Side-chain replacements in a nanobody directed at a GST N-terminal domain-containing protein

Target sequence: MLELYHFESCPYCQKVRNKLEELDVSYVSHPSLQGSRNRERAKKLTAEVQFPLLVDTDRNVVMIESDDICKYLEEHYGKRKS

Starting nanobody: QVQLVESGGGLVQAGGSLRLSCAASGFTDSILRMAWYRQAPGKEREWVAAIIVKNGETRYADSVKGRFTISRDNAKNTVYLQMNSLKPEDTAVYYCNVLGREDKYYGRLYWGQGTQVTVSA

Structure prediction before any mutation:
Amino acid sequence: MLELYHFESCPYCQKVRNKLEELDVSYVSHPSLQGSRNRERAKKLTAEVQFPLLVDTDRNVVMIESDDICKYLEEHYGKRKS
Amino acid sequence: QVQLVESGGGLVQAGGSLRLSCAASGFTDSILRMAWYRQAPGKEREWVAAIIVKNGETRYADSVKGRFTISRDNAKNTVYLQMNSLKPEDTAVYYCNVLGREDKYYGRLYWGQGTQVTVSA
């Protein structure tokens, strides 16, 4: 299961949301505004709190950096488009 | 192969103390954070404490703050949880949880098998 910690006004988060839409990949959205429960949850998962943050529970992977997240998604969840 | 070995659990009377240890081995890259979780019967697993390896920052759940102390041995990949002023409500299986680096921006979470802590009234 893919889980994305993000917030709507975040441009880097938008890049990841666009990639997930492009790849037709379902995910659990964790809106993570300052002061939110989801932001506190993210702080418990990682050493560095940075958004977007992707968790892949099937692989026990935790990722930051939007460009690297997009590359990861393409490599592991990419599909042929035709 | 990564291994996490917890020890130090047992039976103790309320008000007592225990020290849990988790020895981490088999990591090929740096460890980023070490943490303790616990799970009581019929309840969800809950986060207890964490330590950030790079800077030594510690974090605690409100329910244990002031009673529990997380620490790490700088010479070893071993994390400790000193539990003082124990209460029956602290009874649970305690799990070691470690975030290890797999790539520059990519980490993996590992779980230990758990150690039982029982606090009698």

The site spans target helix residues such as Lys44 and Asp68, the Thr46–Glu48 loop, and the Asn60–Met63 strand with its flanking residues. The nanobody's CDR1 and CDR2 meet the Lys43–Ala47 stretch, while CDR3 runs along the strand, backbone to backbone. Both chains are numbered sequentially, and all replacements are in the nanobody. Nothing here has been made or tested; structures and binding effects are computed.

Design 1. Arg33Gln and Tyr106Met, placed in the starting nanobody, appear favorable to predicted binding. In CDR1, Gln33 keeps arginine's hydrogen bond to the target's Lys44 backbone and adds one to Ala47, plausibly because an amide can both donate and accept. In CDR3, Met106 retains tyrosine's packing against target Val61 and Met63 and also reaches Tyr72. This becomes the working design.

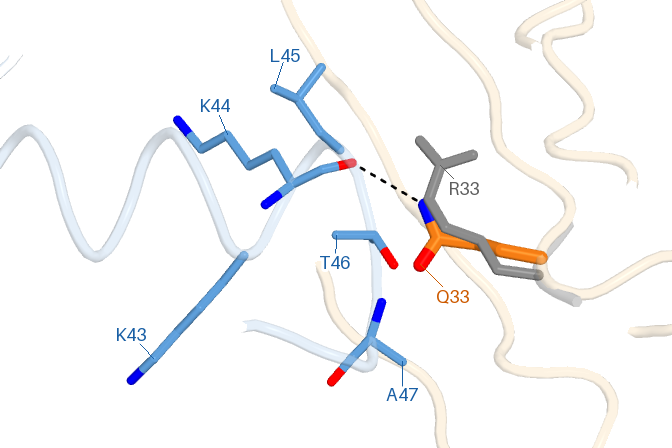
Arg33Gln beside target Lys43–Ala47, with the old side chain gray, the new one orange and target residues blue. Throughout, dashed lines are the polar contacts of just the one model drawn; the text follows the consensus of the predictions, so the two can differ.

Design 2. Following Tyr105Phe and Arg108Asn, the modelled complex is far less stable. No reliable pose emerges. In the working design, CDR3's Tyr105 lies against target Ile64, Glu65 and Asp68, while Arg108 hydrogen-bonds to the target's Arg59 backbone and rests on Asn60. Asparagine may be too short for that role.

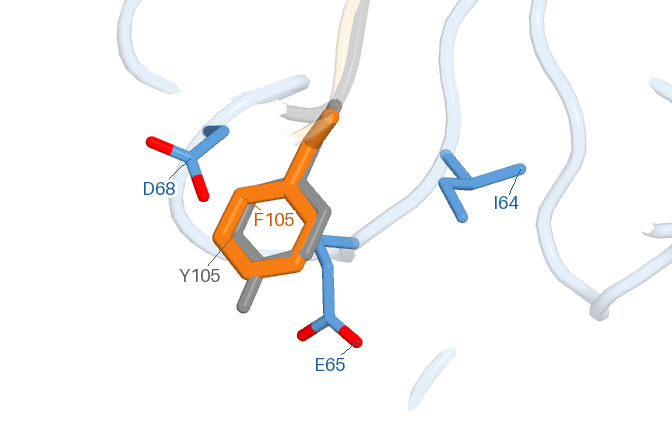
Tyr105Phe with target Ile64, Glu65 and Asp68.

Design 3. The Leu32Met, Ile52Pro variant is predicted to bind better than the working design. Leu32 in CDR1 has no persistent contact, whereas the longer methionine reaches target Glu48. Pro52 takes over isoleucine's packing on target Ala47 and may stiffen CDR2. Either could help, and both enter the working design.

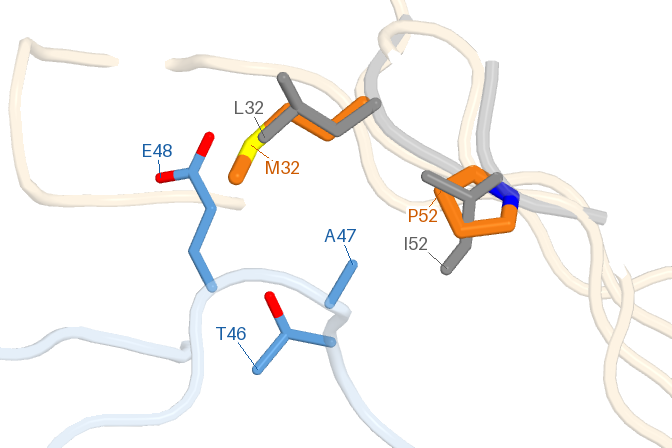
Leu32Met and Ile52Pro with target Thr46, Ala47 and Glu48.

Design 4. Met32Lys with Arg108Phe seems highly unfavorable to predicted binding. The pose is uncertain, so there is no evidence that lysine pairs with target Glu48, which Met32 touches. Phenylalanine cannot supply arginine's side-chain hydrogen bond.

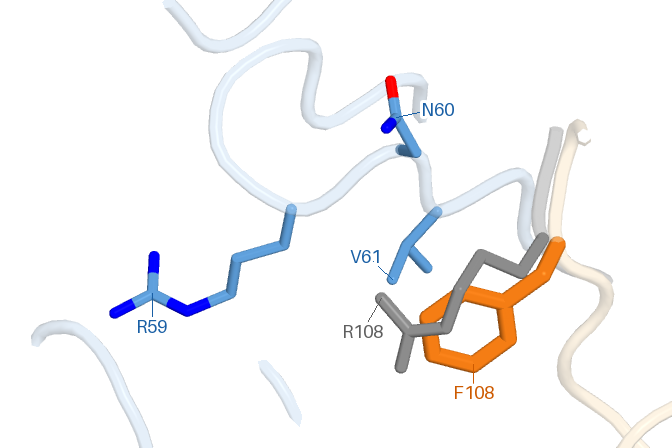
Arg108Phe with target Arg59, Asn60 and Val61.

Design 5. After Tyr105Phe and Met106Lys, the computed complex is about equally stable. Phe105 keeps tyrosine's packing and its backbone bond to target Ile64, suggesting that the hydroxyl is dispensable and that Arg108Asn is the likelier liability in design 2. Lys106 covers target Val61, Met63 and Tyr72 as methionine does, presumably with its hydrocarbon stem. The working design is unchanged.

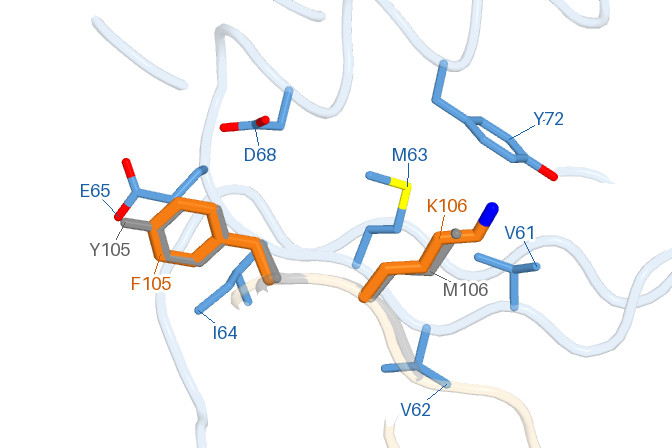
Tyr105Phe and Met106Lys with target Val61–Glu65, Asp68 and Tyr72.

Design 6. The Gly107Ser, Leu109His variant is expected to bind worse than the working design. These CDR3 positions keep their backbone bonds to target Val62 and Asn60, respectively. His109 gains packing and a backbone hydrogen bond at target Leu45, but gives up leucine's contact with Val62, which nanobody Leu99 also loses. Uncovering this nonpolar residue may outweigh the gain.

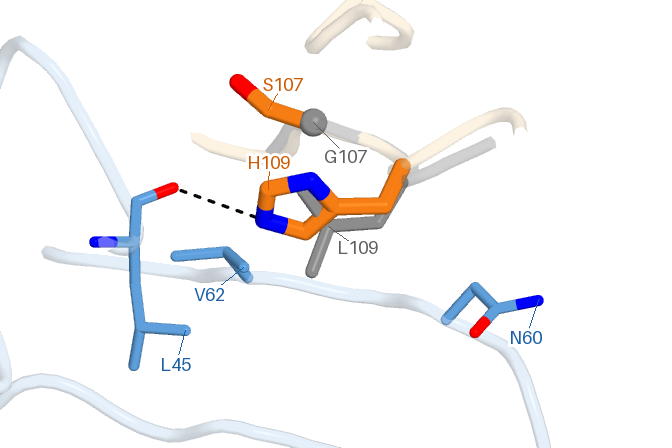
Gly107Ser and Leu109His with target Leu45, Asn60 and Val62.

Design 7. Tyr105His and Arg108Trp appear strongly detrimental to predicted binding, and the nanobody cannot be placed with confidence. Histidine offers target Ile64 a smaller, more polar ring, and bulky tryptophan may fit poorly where arginine reaches the target's Arg59 backbone.

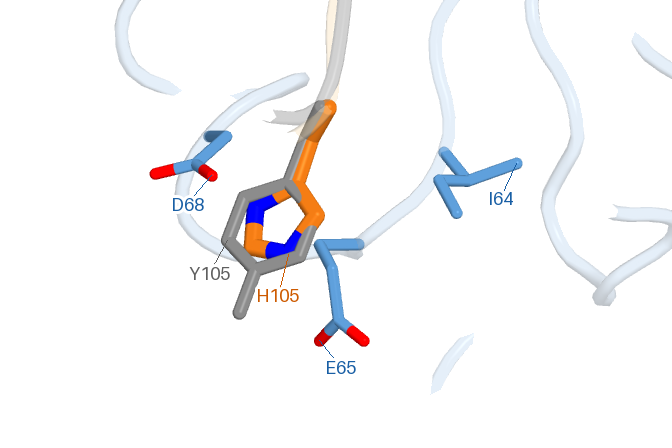
Tyr105His with target Ile64, Glu65 and Asp68.

Design 8. With Leu99Arg and Leu109His, the modelled complex is much less stable and has no dependable pose. Both original CDR3 leucines touch target Val62, and Leu99 also touches Thr46. Charged or polar groups probably suit this patch poorly.

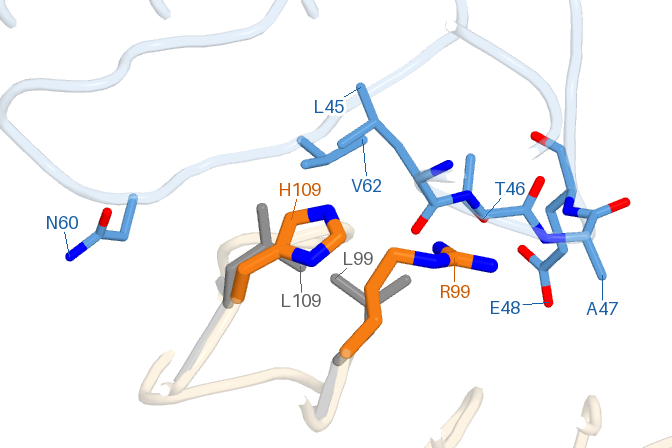
Leu99Arg and Leu109His, laid onto the earlier design's pose, with target Leu45–Glu48, Asn60 and Val62.

Design 9. The Arg101Ile, Tyr105Lys variant is a far weaker predicted binder than the working design. Arg101 in CDR3 forms a salt bridge with target Glu48, whereas isoleucine makes no lasting contact. Lys105 pairs with target Asp68 but loses tyrosine's packing and the backbone bond to Ile64. The new charge pair evidently does not compensate.

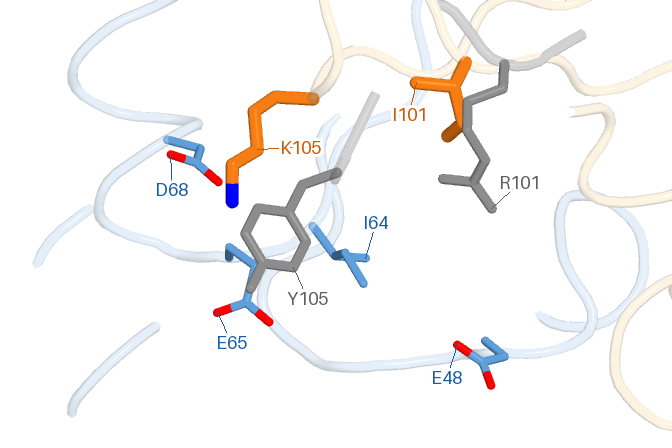
Arg101Ile and Tyr105Lys with target Glu48, Ile64, Glu65 and Asp68.

Design 10. Met106Tyr with Leu109Gln seems very unfavorable to predicted binding. Tyr106 still touches target Val61, Met63 and Tyr72, and Gln109 keeps leucine's contacts with Asn60 and Val62, so the contacts do not explain the decline. A polar amide against valine is one possible cost.

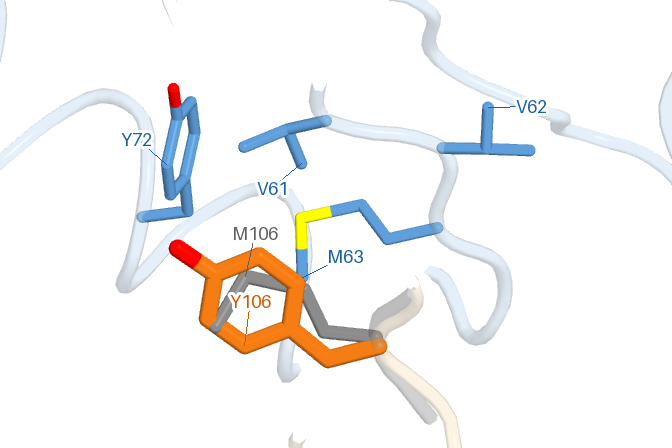
Met106Tyr with target Val61, Val62, Met63 and Tyr72.

Design 11. Following Gln33Thr and Tyr105Arg, computed stability falls sharply, and the pose is unresolved. Threonine may be too short to reproduce glutamine's bonds to the target's Lys44 and Ala47 backbone, while arginine removes the ring beside target Ile64.

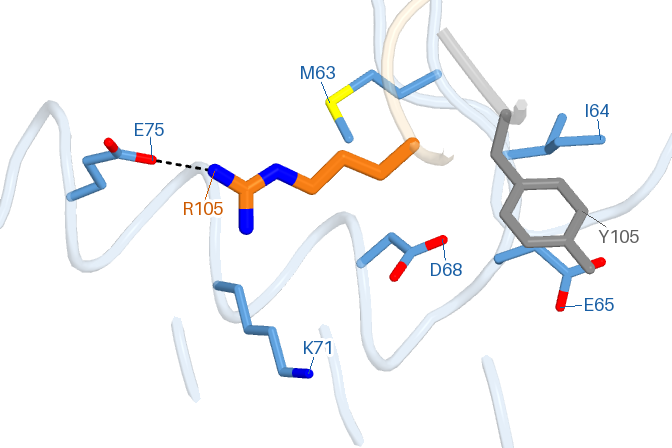
Tyr105Arg with target Met63–Glu65, Asp68, Lys71 and Glu75.

Design 12. The Tyr105Arg, Arg108Tyr variant is predicted to bind far worse than the working design. Arg105 preserves tyrosine's contacts and adds a salt bridge to target Asp68. Tyr108, however, trades arginine's contacts with target Arg59 and Asn60 for packing on Val61, and the nanobody's own Arg59, in CDR2, loses a salt bridge to target Glu40. These losses may dominate.

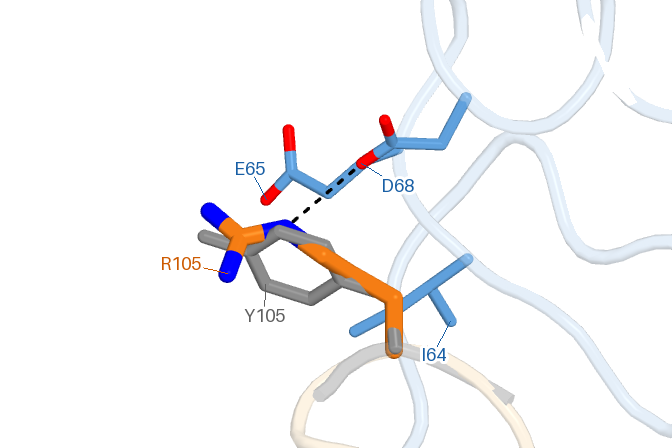
Tyr105Arg with target Ile64, Glu65 and Asp68.

Design 13. Met32Asp and Gln33Val appear to weaken predicted binding greatly. Val33 touches target Thr46 and Ala47 but cannot make glutamine's hydrogen bonds. Asp32 bonds to the target's Ala47 backbone instead of resting on Glu48, and nanobody Arg101 loses its salt bridge to Glu48, perhaps disturbed by the added negative charge.

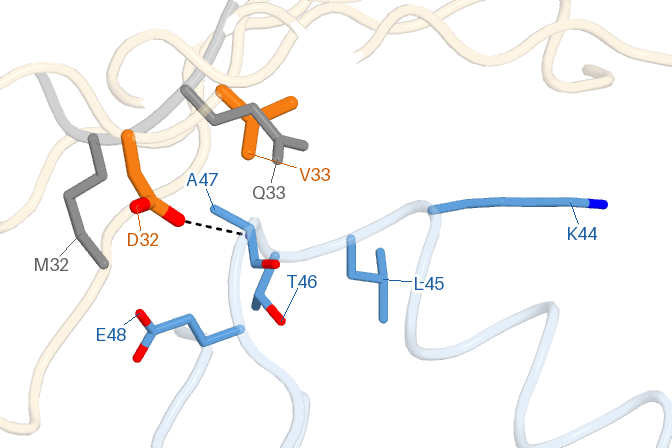
Met32Asp and Gln33Val with target Lys44–Glu48.

Design 14. After Arg59Trp and Arg101Asn, the modelled complex is far less stable. Trp59 still lies against target Lys43, but the neutral replacements forfeit the salt bridges to target Glu40 and Glu48, a likely cost. Nanobody Lys54 pairs with Glu48 instead, while Met32 loses contact with it.

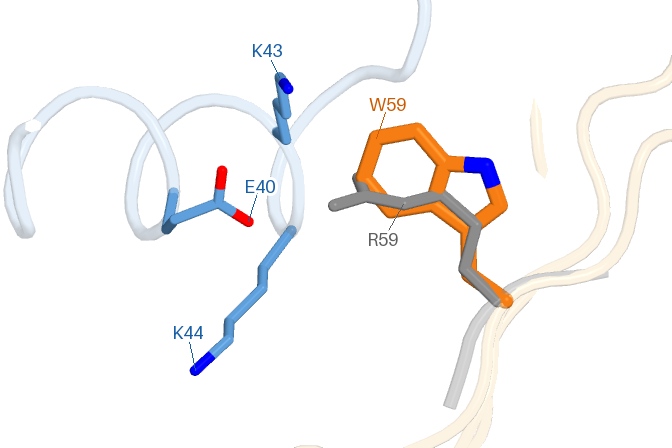
Arg59Trp with target Glu40, Lys43 and Lys44.

Design 15. The Gln33Arg, Tyr105Arg variant is expected to be a much poorer binder than the working design. Arg33 bonds to the target backbone at Lys44 and Leu45 rather than Lys44 and Ala47. Arg105 pairs with target Asp68 but leaves Ile64 and Glu65. Nanobody Lys54 gains a bridge to target Glu48, yet Arg59 and Arg101 lose theirs and Met32 disengages, suggesting a broader shift of the interface.

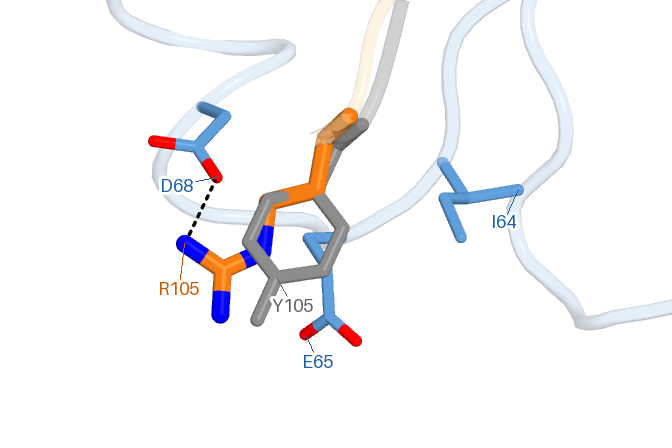
Tyr105Arg with target Ile64, Glu65 and Asp68.

Design 16. Gln33Asp with Gly107Ile seems severely unfavorable to predicted binding, and no trustworthy pose results. Unlike glutamine, charged aspartate cannot donate a hydrogen bond to the target backbone. Branched isoleucine may crowd the spot where glycine pairs with target Val62.

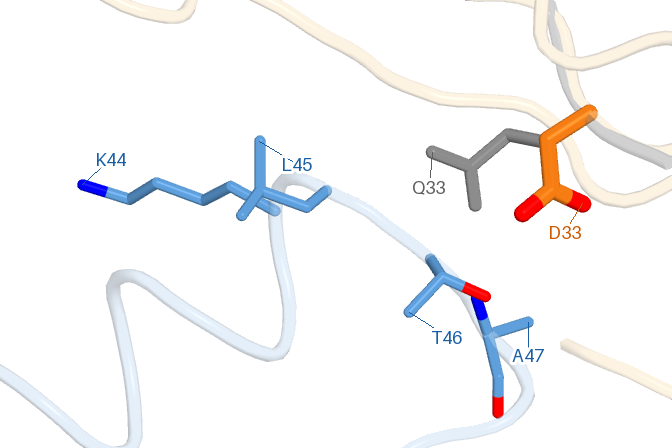
Gln33Asp, laid onto the earlier design's pose, with target Lys44–Ala47.

Design 17. With Tyr105Glu and Arg108Gln, the computed complex is much less stable. Glu105 retains tyrosine's contacts but puts negative charge near target Asp68, and nanobody Met106 loses target Tyr72. Gln108 keeps arginine's contacts and adds a bond to the target's Asn60 backbone. Repulsion is a plausible cause, though the loss of arginine may also matter.

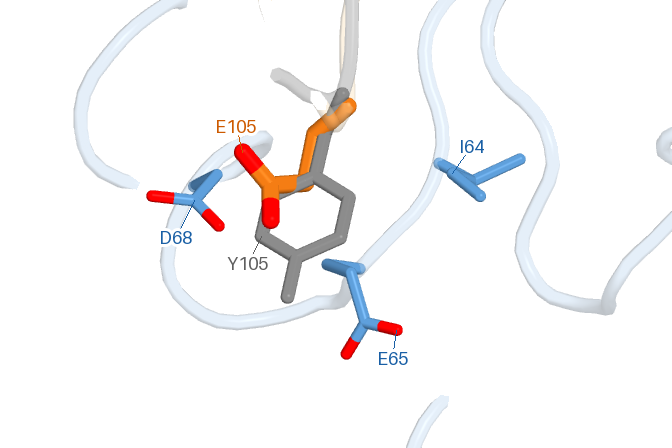
Tyr105Glu with target Ile64, Glu65 and Asp68.

The best overall is design 3, carrying Leu32Met, Arg33Gln, Ile52Pro and Tyr106Met. It is predicted to bind far better than the starting nanobody, with a confidently modelled interface.

Final nanobody: QVQLVESGGGLVQAGGSLRLSCAASGFTDSIMQMAWYRQAPGKEREWVAAIPVKNGETRYADSVKGRFTISRDNAKNTVYLQMNSLKPEDTAVYYCNVLGREDKYMGRLYWGQGTQVTVSA

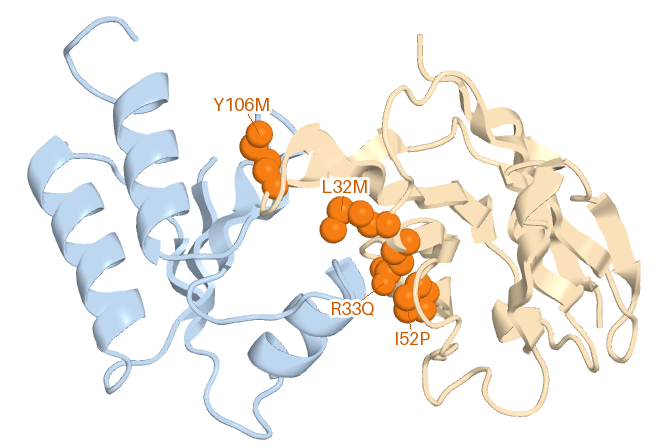
The final complex, with the target pale blue, the nanobody pale orange and side chains that differ from the start as orange spheres.

The predictions favor a CDR3 whose backbone pairs with target Ile64, Val62 and Asn60 through positions 105, 107 and 109. Its preferred side chains are tyrosine or phenylalanine at 105, methionine or possibly lysine at 106, glycine at 107, arginine at 108, and leucines at 99 and 109 covering target Val62. Around the target's Lys44–Glu48 stretch, they favor nanobody Gln33 for backbone hydrogen bonds and Met32 and Pro52 for packing, alongside the unvaried framework Trp47. Nanobody Arg59 and Arg101 complement target Glu40 and Glu48.

Because replacements come in pairs, these individual preferences are inferences. The predictions argue against short side chains at 33, charged ones at 32 or 105, polar ones over target Val62, and giving up the arginines at 59, 101 or 108. A new salt bridge to target Asp68 never makes up for the changes that accompany it.